# Minibinder mutations against a Peptidase M15C domain

Target, a Peptidase M15C domain-containing protein from a Desulfobacterales bacterium: MPTLQGFQPSLTERDMIRLATCDVKLQMLIAKVAKLTPLMVIWGFRSKAEQTEIVETGVRALPWPKSKHNHMIDGEPCSQAVDLGILPLVWKNEQHWRVLASYVWQESIRAKVGLKWLGHLDDYGHFELT

Starting minibinder: SAEEKLKEAFGFSDEDLDEIIEAVKSGLSEDELKKKFNKIEGPAEKQVAILDFLFERFGDDFEKGKLSEKSLEALSEIISILLKKIREQ

Co-folded model of the target and the binder:
Amino acid sequence: MPTLQGFQPSLTERDMIRLATCDVKLQMLIAKVAKLTPLMVIWGFRSKAEQTEIVETGVRALPWPKSKHNHMIDGEPCSQAVDLGILPLVWKNEQHWRVLASYVWQESIRAKVGLKWLGHLDDYGHFELT
Amino acid sequence: SAEEKLKEAFGFSDEDLDEIIEAVKSGLSEDELKKKFNKIEGPAEKQVAILDFLFERFGDDFEKGKLSEKSLEALSEIISILLKKIREQ
């Protein structure tokens, strides 16, 4: 059977570890989306070290702890943002990114979870709770 | 803008776009939405452009909780119809 036609809509262990660092609303939402379309989880929570490194490499990112990726509750990771990747990860495939974003938006509407997508800033995989 | 793309690349009129906006705001039923949106022919790129238009027009209102229950139901159904069309290509 062709592997592209045999998509298995489940997150990898690495994806689940990353997703588990997010707010439960994001966890539930993205788990549902993963059953509908292929995706990977690139970032959930980002530590101070990780956030600082991103800022220092010249990427336009907020300094720790101002990013939604840096949110914590009671000293535990609880990211208010998630960065997703399309599969295969082809950064310039804008149509695929927008299809992924549409699946996320549909599920956020159904679950009544307010989300903001940063696709207008060419950050096509970034979704954050409002 | 997605509005400009729909007009320039896919021939949408202002009236066509207003009709899409009103379908969401009035909260058309599932059957009404299927009749209206299933007839929109064209490649996946056209369906994606309509999705982009919906993001641009309603995304902020959704984020701020300003959409009625009927509008949310309609928007979700429209997205579902368009995604189905994209998958079937």

The site follows a target helix from Q95 to R110, then a loop and a strand through W117, and also includes T130. The 89-residue binder meets it with helices 4 and 5; every residue below numbered above 90 belongs to the target.

All structures and binding outcomes here come from computation, not measurement. Each design mutates the incumbent, the best binder so far, and is compared with it. The starting sequence is the first incumbent.

## Along the target helix

Is there any binding benefit from L51A? None; it is a large predicted liability. L51, in helix 4, rests against target S102, and with alanine the binder has no reliable placement. The lone methyl group probably leaves a gap that leucine fills.

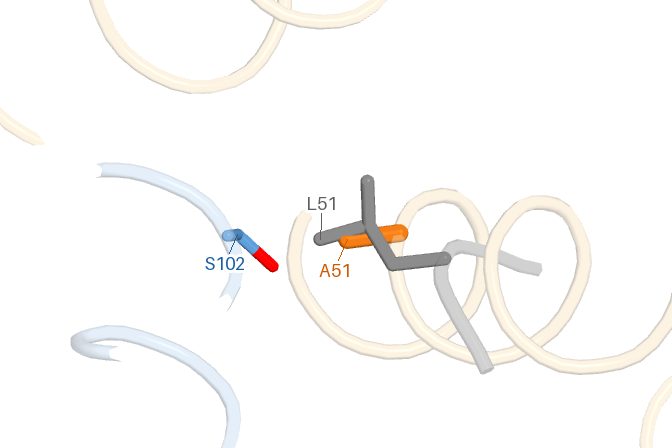
L51A beside target S102, with the old side chain gray, the new one orange and target residues blue. Throughout, dashed lines are the polar contacts of just the one model drawn; the text follows the consensus of the predictions, so the two can differ.

Should L83G be considered a downgrade? Yes, a steep one in the prediction. L83, in helix 5, lies against target S102 and Y103, whereas the glycine design yields no trustworthy complex. Glycine removes the side chain and tends to destabilize helices, and either effect could matter.

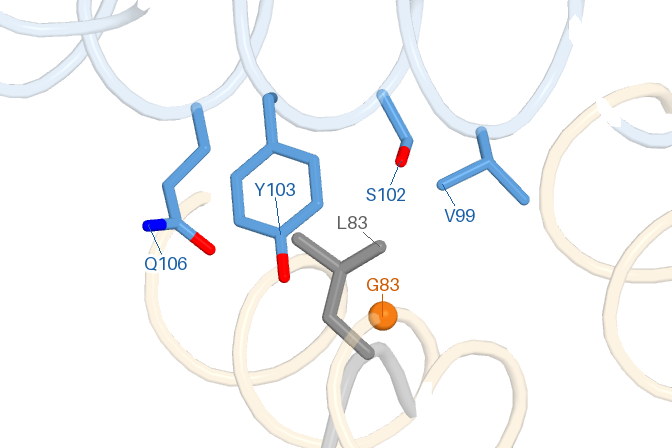
L83G with target V99, S102, Y103 and Q106.

In the model, does I86K tighten or loosen the complex? It loosens it greatly. Both isoleucine and lysine reach target V99 from helix 5, so the contacts alone do not explain this. A flexible, charged chain may be a poorer partner for valine than a branched hydrocarbon.

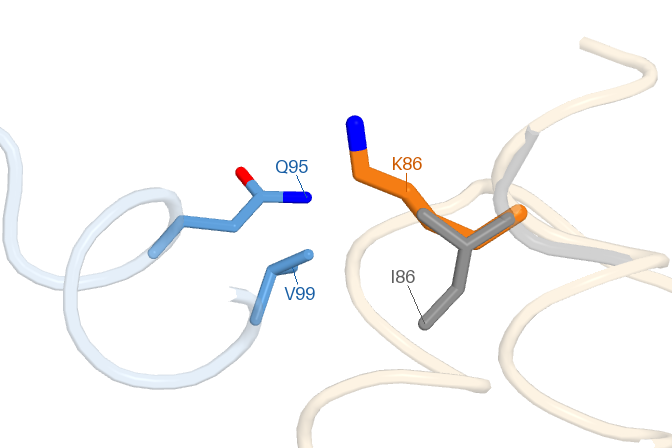
I86K with target Q95 and V99.

Would dropping F55E mean missing a better binder? No, predicted binding declines sharply. F55, in helix 4, nestles among target A101, S102, W105 and W117; with glutamate, the binding arrangement becomes uncertain. Replacing a ring with a charge in such a nonpolar spot is likely costly.

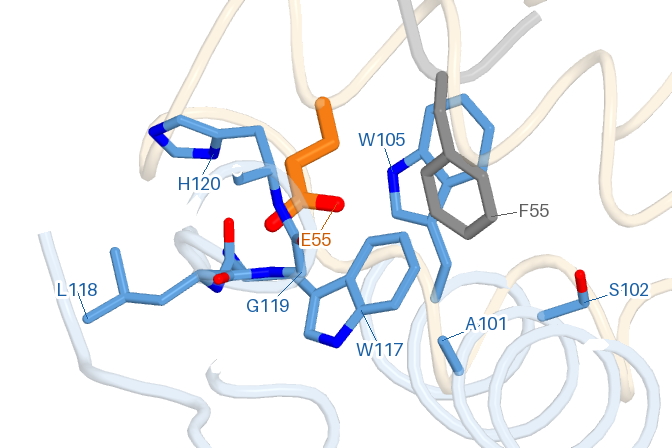
F55E, laid onto the earlier design's pose, with target A101, S102, W105, W117, L118, G119 and H120.

How does L51N fare against the incumbent? Far worse, by prediction. Leucine's contact with target S102 again gives way to an uncertain complex. Asparagine is closer to leucine in size than alanine is, but polar, so the position seems to need both bulk and hydrophobicity.

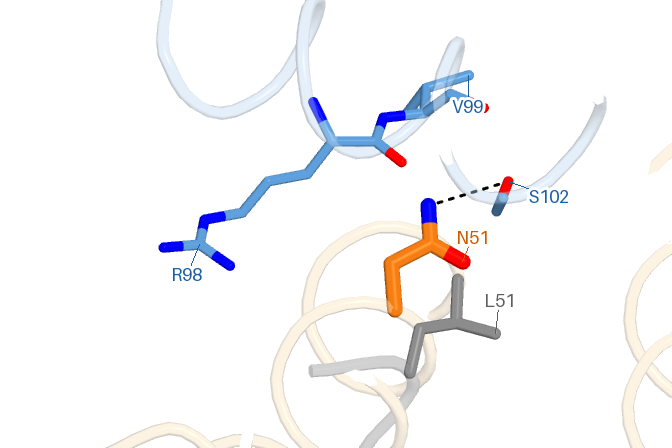
L51N with target R98, V99 and S102.

## The flanks and rim

Does E69Y bring any benefit? No, it is a predicted liability. E69, in helix 5, only grazes target K112, while tyrosine settles against it. The added contact may not repay the loss of a negative charge near the lysine.

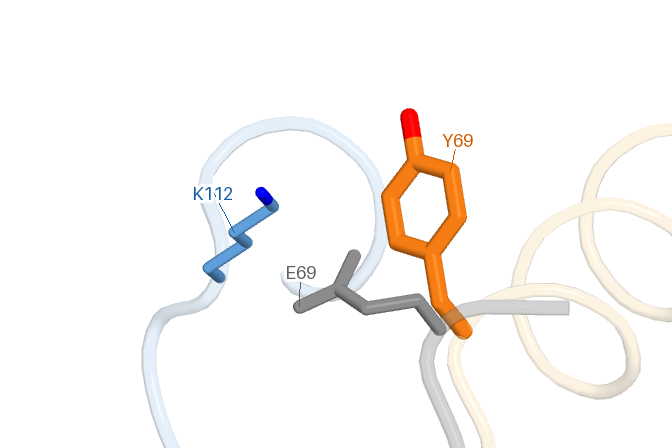
E69Y with target K112.

Is L83E a step down from the incumbent? Yes, a large computed downgrade. Leucine covers target S102 and Y103, but glutamate, like glycine, leaves the binder without a dependable position. Since glutamate suits helices well, the shared problem is probably the missing hydrophobic side chain.

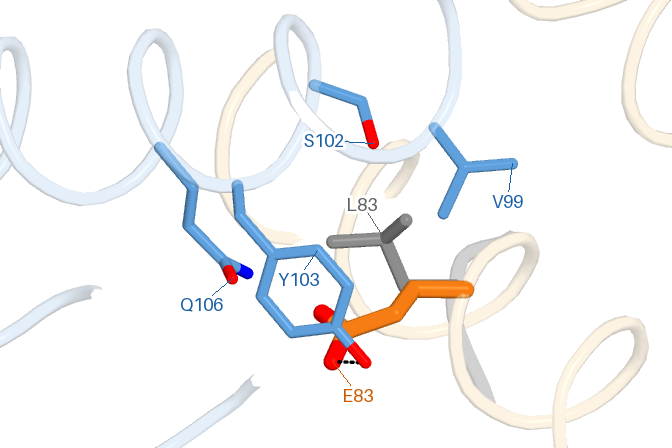
L83E with target V99, S102, Y103 and Q106.

Does A44E tighten or loosen the modelled complex? It tightens it, and this design becomes the incumbent. A44, in helix 4, brushes target Q95; glutamate brushes both Q95 and V99. Elsewhere, binder R87 loses its hydrogen bond to target Y103. These contacts do not account for the gain, though a charged residue may suit this edge of the interface.

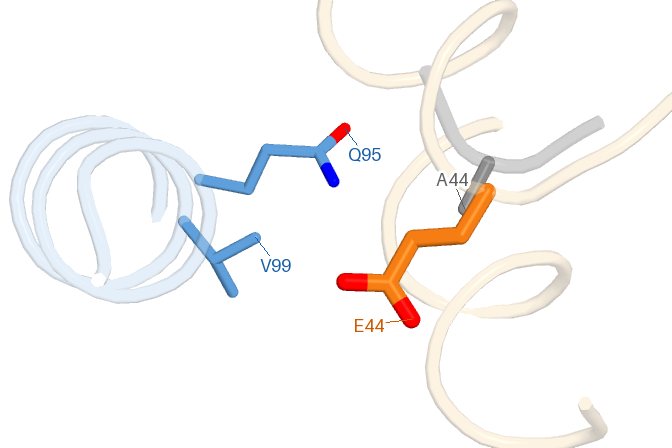
A44E with target Q95 and V99.

If V48T were set aside, would a better binder be lost? No, expected binding falls steeply. In the incumbent, V48 of helix 4 leans on target R98, while threonine meets Q95 instead. The two residues are similar in shape, which suggests that a hydroxyl serves poorly where a methyl lies along the arginine.

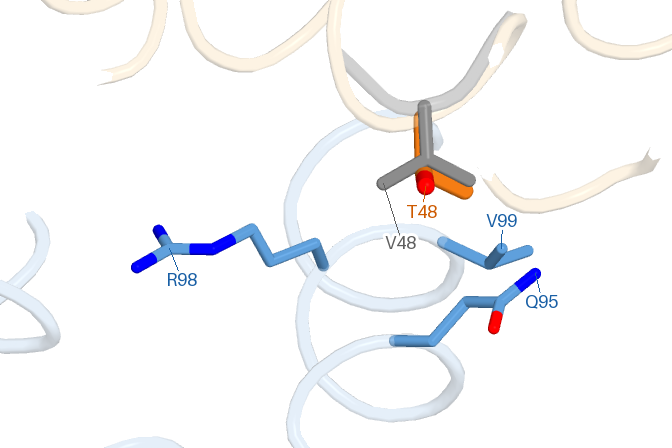
V48T with target Q95, R98 and V99.

How does E63H compare with the incumbent? It is predicted to fare worse. Histidine keeps this helix 4 position against target K116 and T130 and even adds a backbone hydrogen bond with T130. Glutamate's negative charge near K116 may be worth more than that bond.

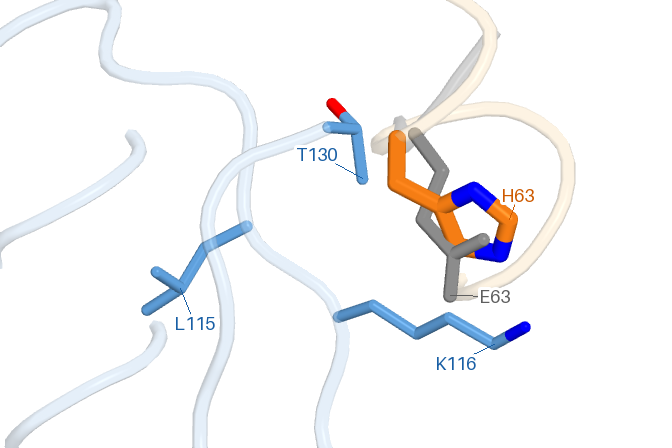
E63H with target L115, K116 and T130.

Is there anything to gain from E44L? No, the predicted loss is large. Glutamate only skims target Q95 and V99, whereas leucine presses against W91 and Q95. With glutamate ahead of alanine and leucine well behind, this spot appears to favor polarity over added hydrophobic contact.

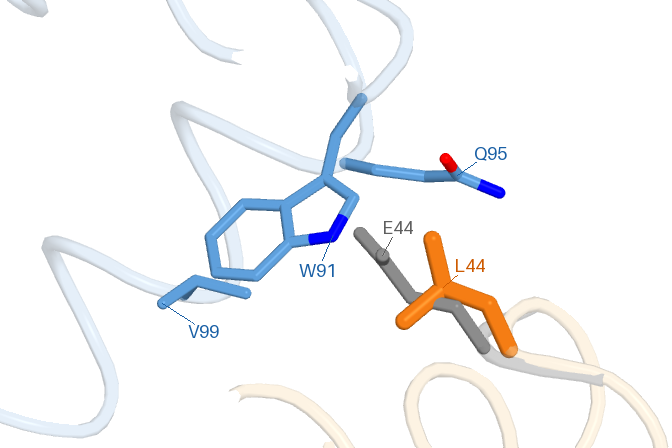
E44L with target W91, Q95 and V99.

Should S80P count as a downgrade? Yes, in the model. S80, in helix 5, lightly touches target Q106 and R110. Proline sits against Q106, as binder L83 now does too, and binder E63 gains a backbone hydrogen bond with target T130. However, binder L72 leaves target I109, and binder S76 loses its backbone hydrogen bond with Q106. Proline probably distorts the helix.

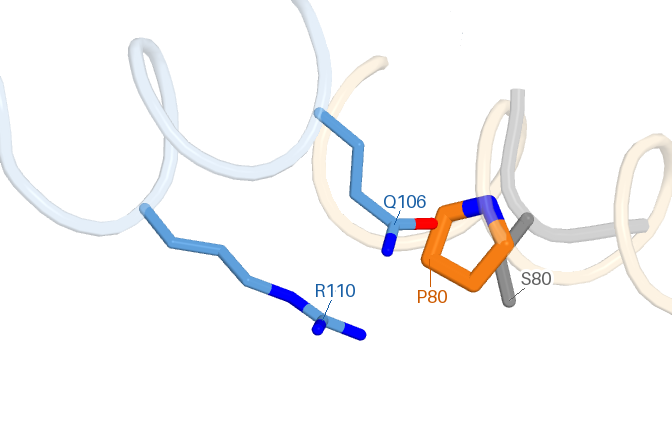
S80P with target Q106 and R110.

## Around target W105

Does F62L make the computed complex tighter or looser? Much looser. F62, in helix 4, spans target W105, S108 and I109; leucine keeps W105 and I109 but misses S108. It may fill this space less well than the flat ring.

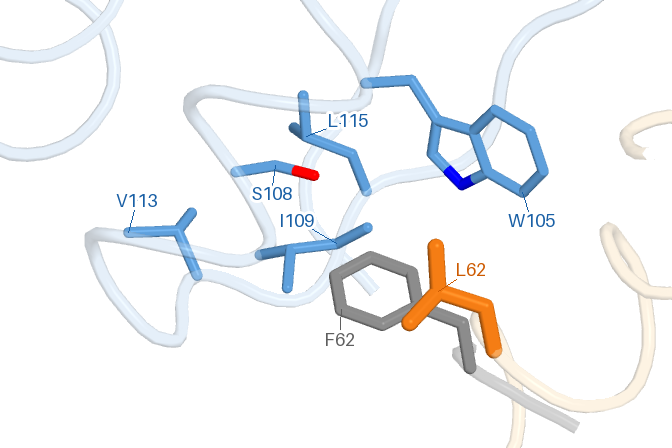
F62L with target W105, S108, I109, V113 and L115.

Would leaving out L54Q sacrifice a better binder? No, predicted binding drops a long way. L54, in helix 4, lies against target W105, and with glutamine the model cannot place the binder with confidence. A polar amide is probably poor cover for the tryptophan ring.

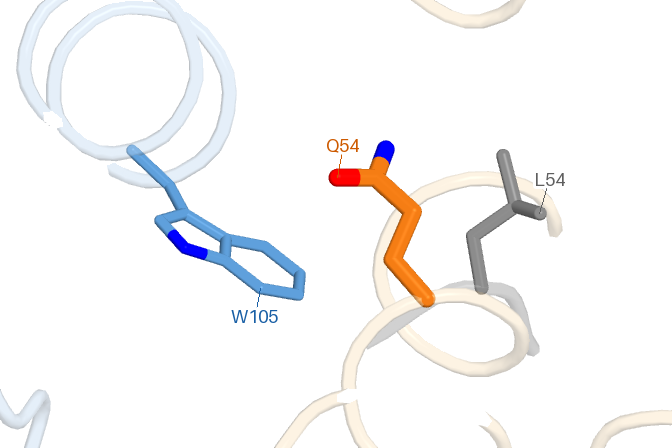
L54Q with target W105.

How does F55Y fare against the incumbent? It fares better in the prediction and becomes the incumbent, carrying A44E with it. Tyrosine preserves phenylalanine's contacts with target W105 and W117 and adds a hydrogen bond to the W117 backbone. Binder F62 also gains contact with target G114. Unlike glutamate, tyrosine offers a polar group while keeping the ring, which plausibly explains their opposite outcomes.

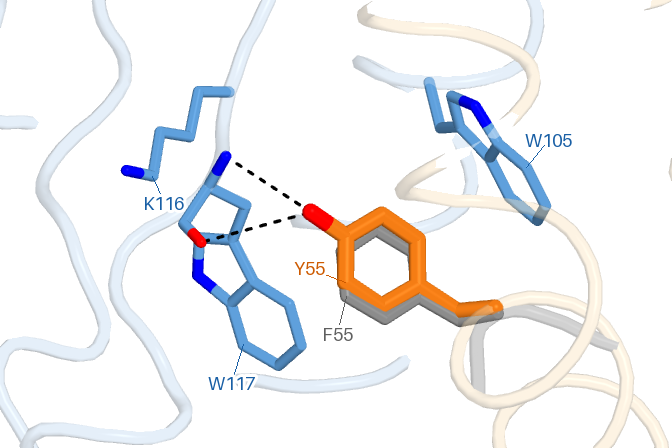
F55Y with target W105, K116 and W117.

Does binding benefit from F62M? No, it is a modelled liability. Methionine retains target W105, S108 and I109 but loses G114, and binder F58 comes away from W105. As with leucine, a nonaromatic hydrophobic chain seems an imperfect substitute for the ring.

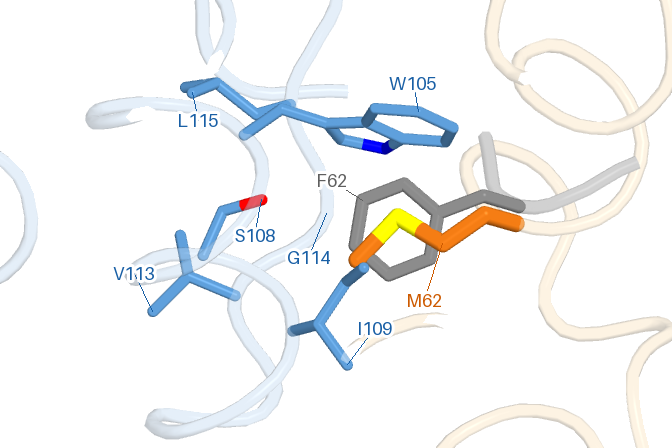
F62M with target W105, S108, I109, V113, G114 and L115.

Is F62E a downgrade? No, it is predicted to be essentially a lateral move, and the incumbent stays. Phenylalanine touches target W105, S108, I109 and G114, while glutamate makes no lasting target contact. Binder D61 now touches and hydrogen-bonds to target T130, and binder E63 leaves K116 and T130. This rearrangement may compensate, but the contacts do not fully explain why glutamate is tolerated when leucine and methionine are not.

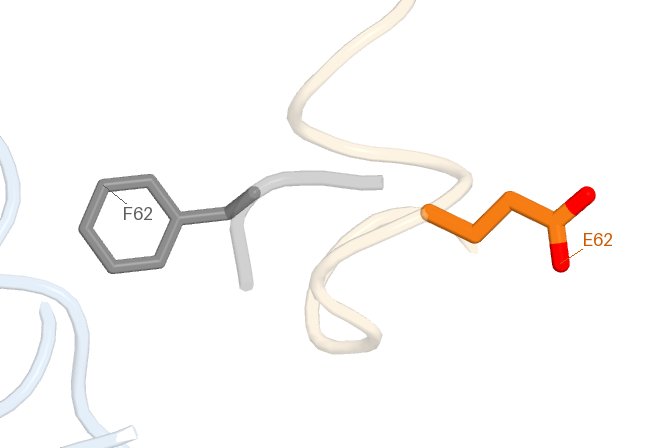
F62E, with the old binder laid onto the new pose and no target residue close enough to be drawn.

## The whole interface

The best design combines A44E and F55Y: SAEEKLKEAFGFSDEDLDEIIEAVKSGLSEDELKKKFNKIEGPEEKQVAILDFLYERFGDDFEKGKLSEKSLEALSEIISILLKKIREQ

It is predicted to bind far better than the start, and its interface is modelled with confidence.

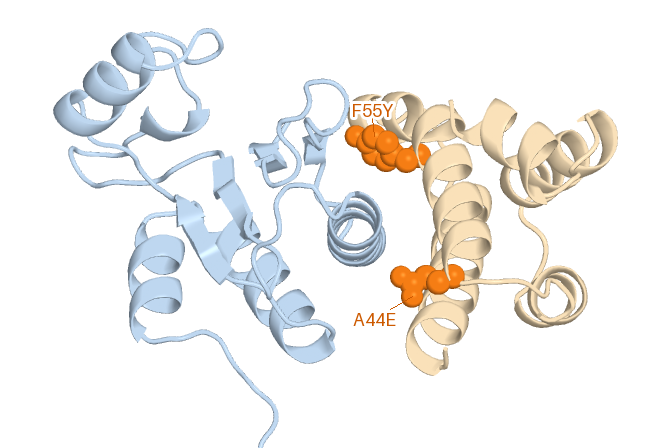
The final complex, with the target pale blue, the binder pale orange and side chains that differ from the start as orange spheres.

The predictions favor a hydrophobic binder face along the target helix: V48 at R98, L51 at S102, L54 at W105, L83 at S102 and Y103, and I86 at V99. Position 55 does best with tyrosine, whose ring meets target W105 and W117 and which hydrogen-bonds to the W117 backbone. Binder F58, L72, L75 and I79 add cover around target W105 and I109, and D52 forms a salt bridge with target R98, though none of these is tested by mutation.

At the rim, the predictions favor glutamate at binder positions 44, 63 and 69, the last forming a salt bridge with target K112 in the final complex. Position 62 prefers phenylalanine to leucine or methionine, although glutamate does about as well with rearranged contacts.

The predictions argue against shrinking the hydrophobic anchors, swapping them for polar or charged residues, or putting proline at 80. Extra contact alone is a poor guide, as tyrosine at 69 and leucine at 44 show. The polar addition they reward within the hydrophobic face keeps the ring and finds a hydrogen-bond partner on the target.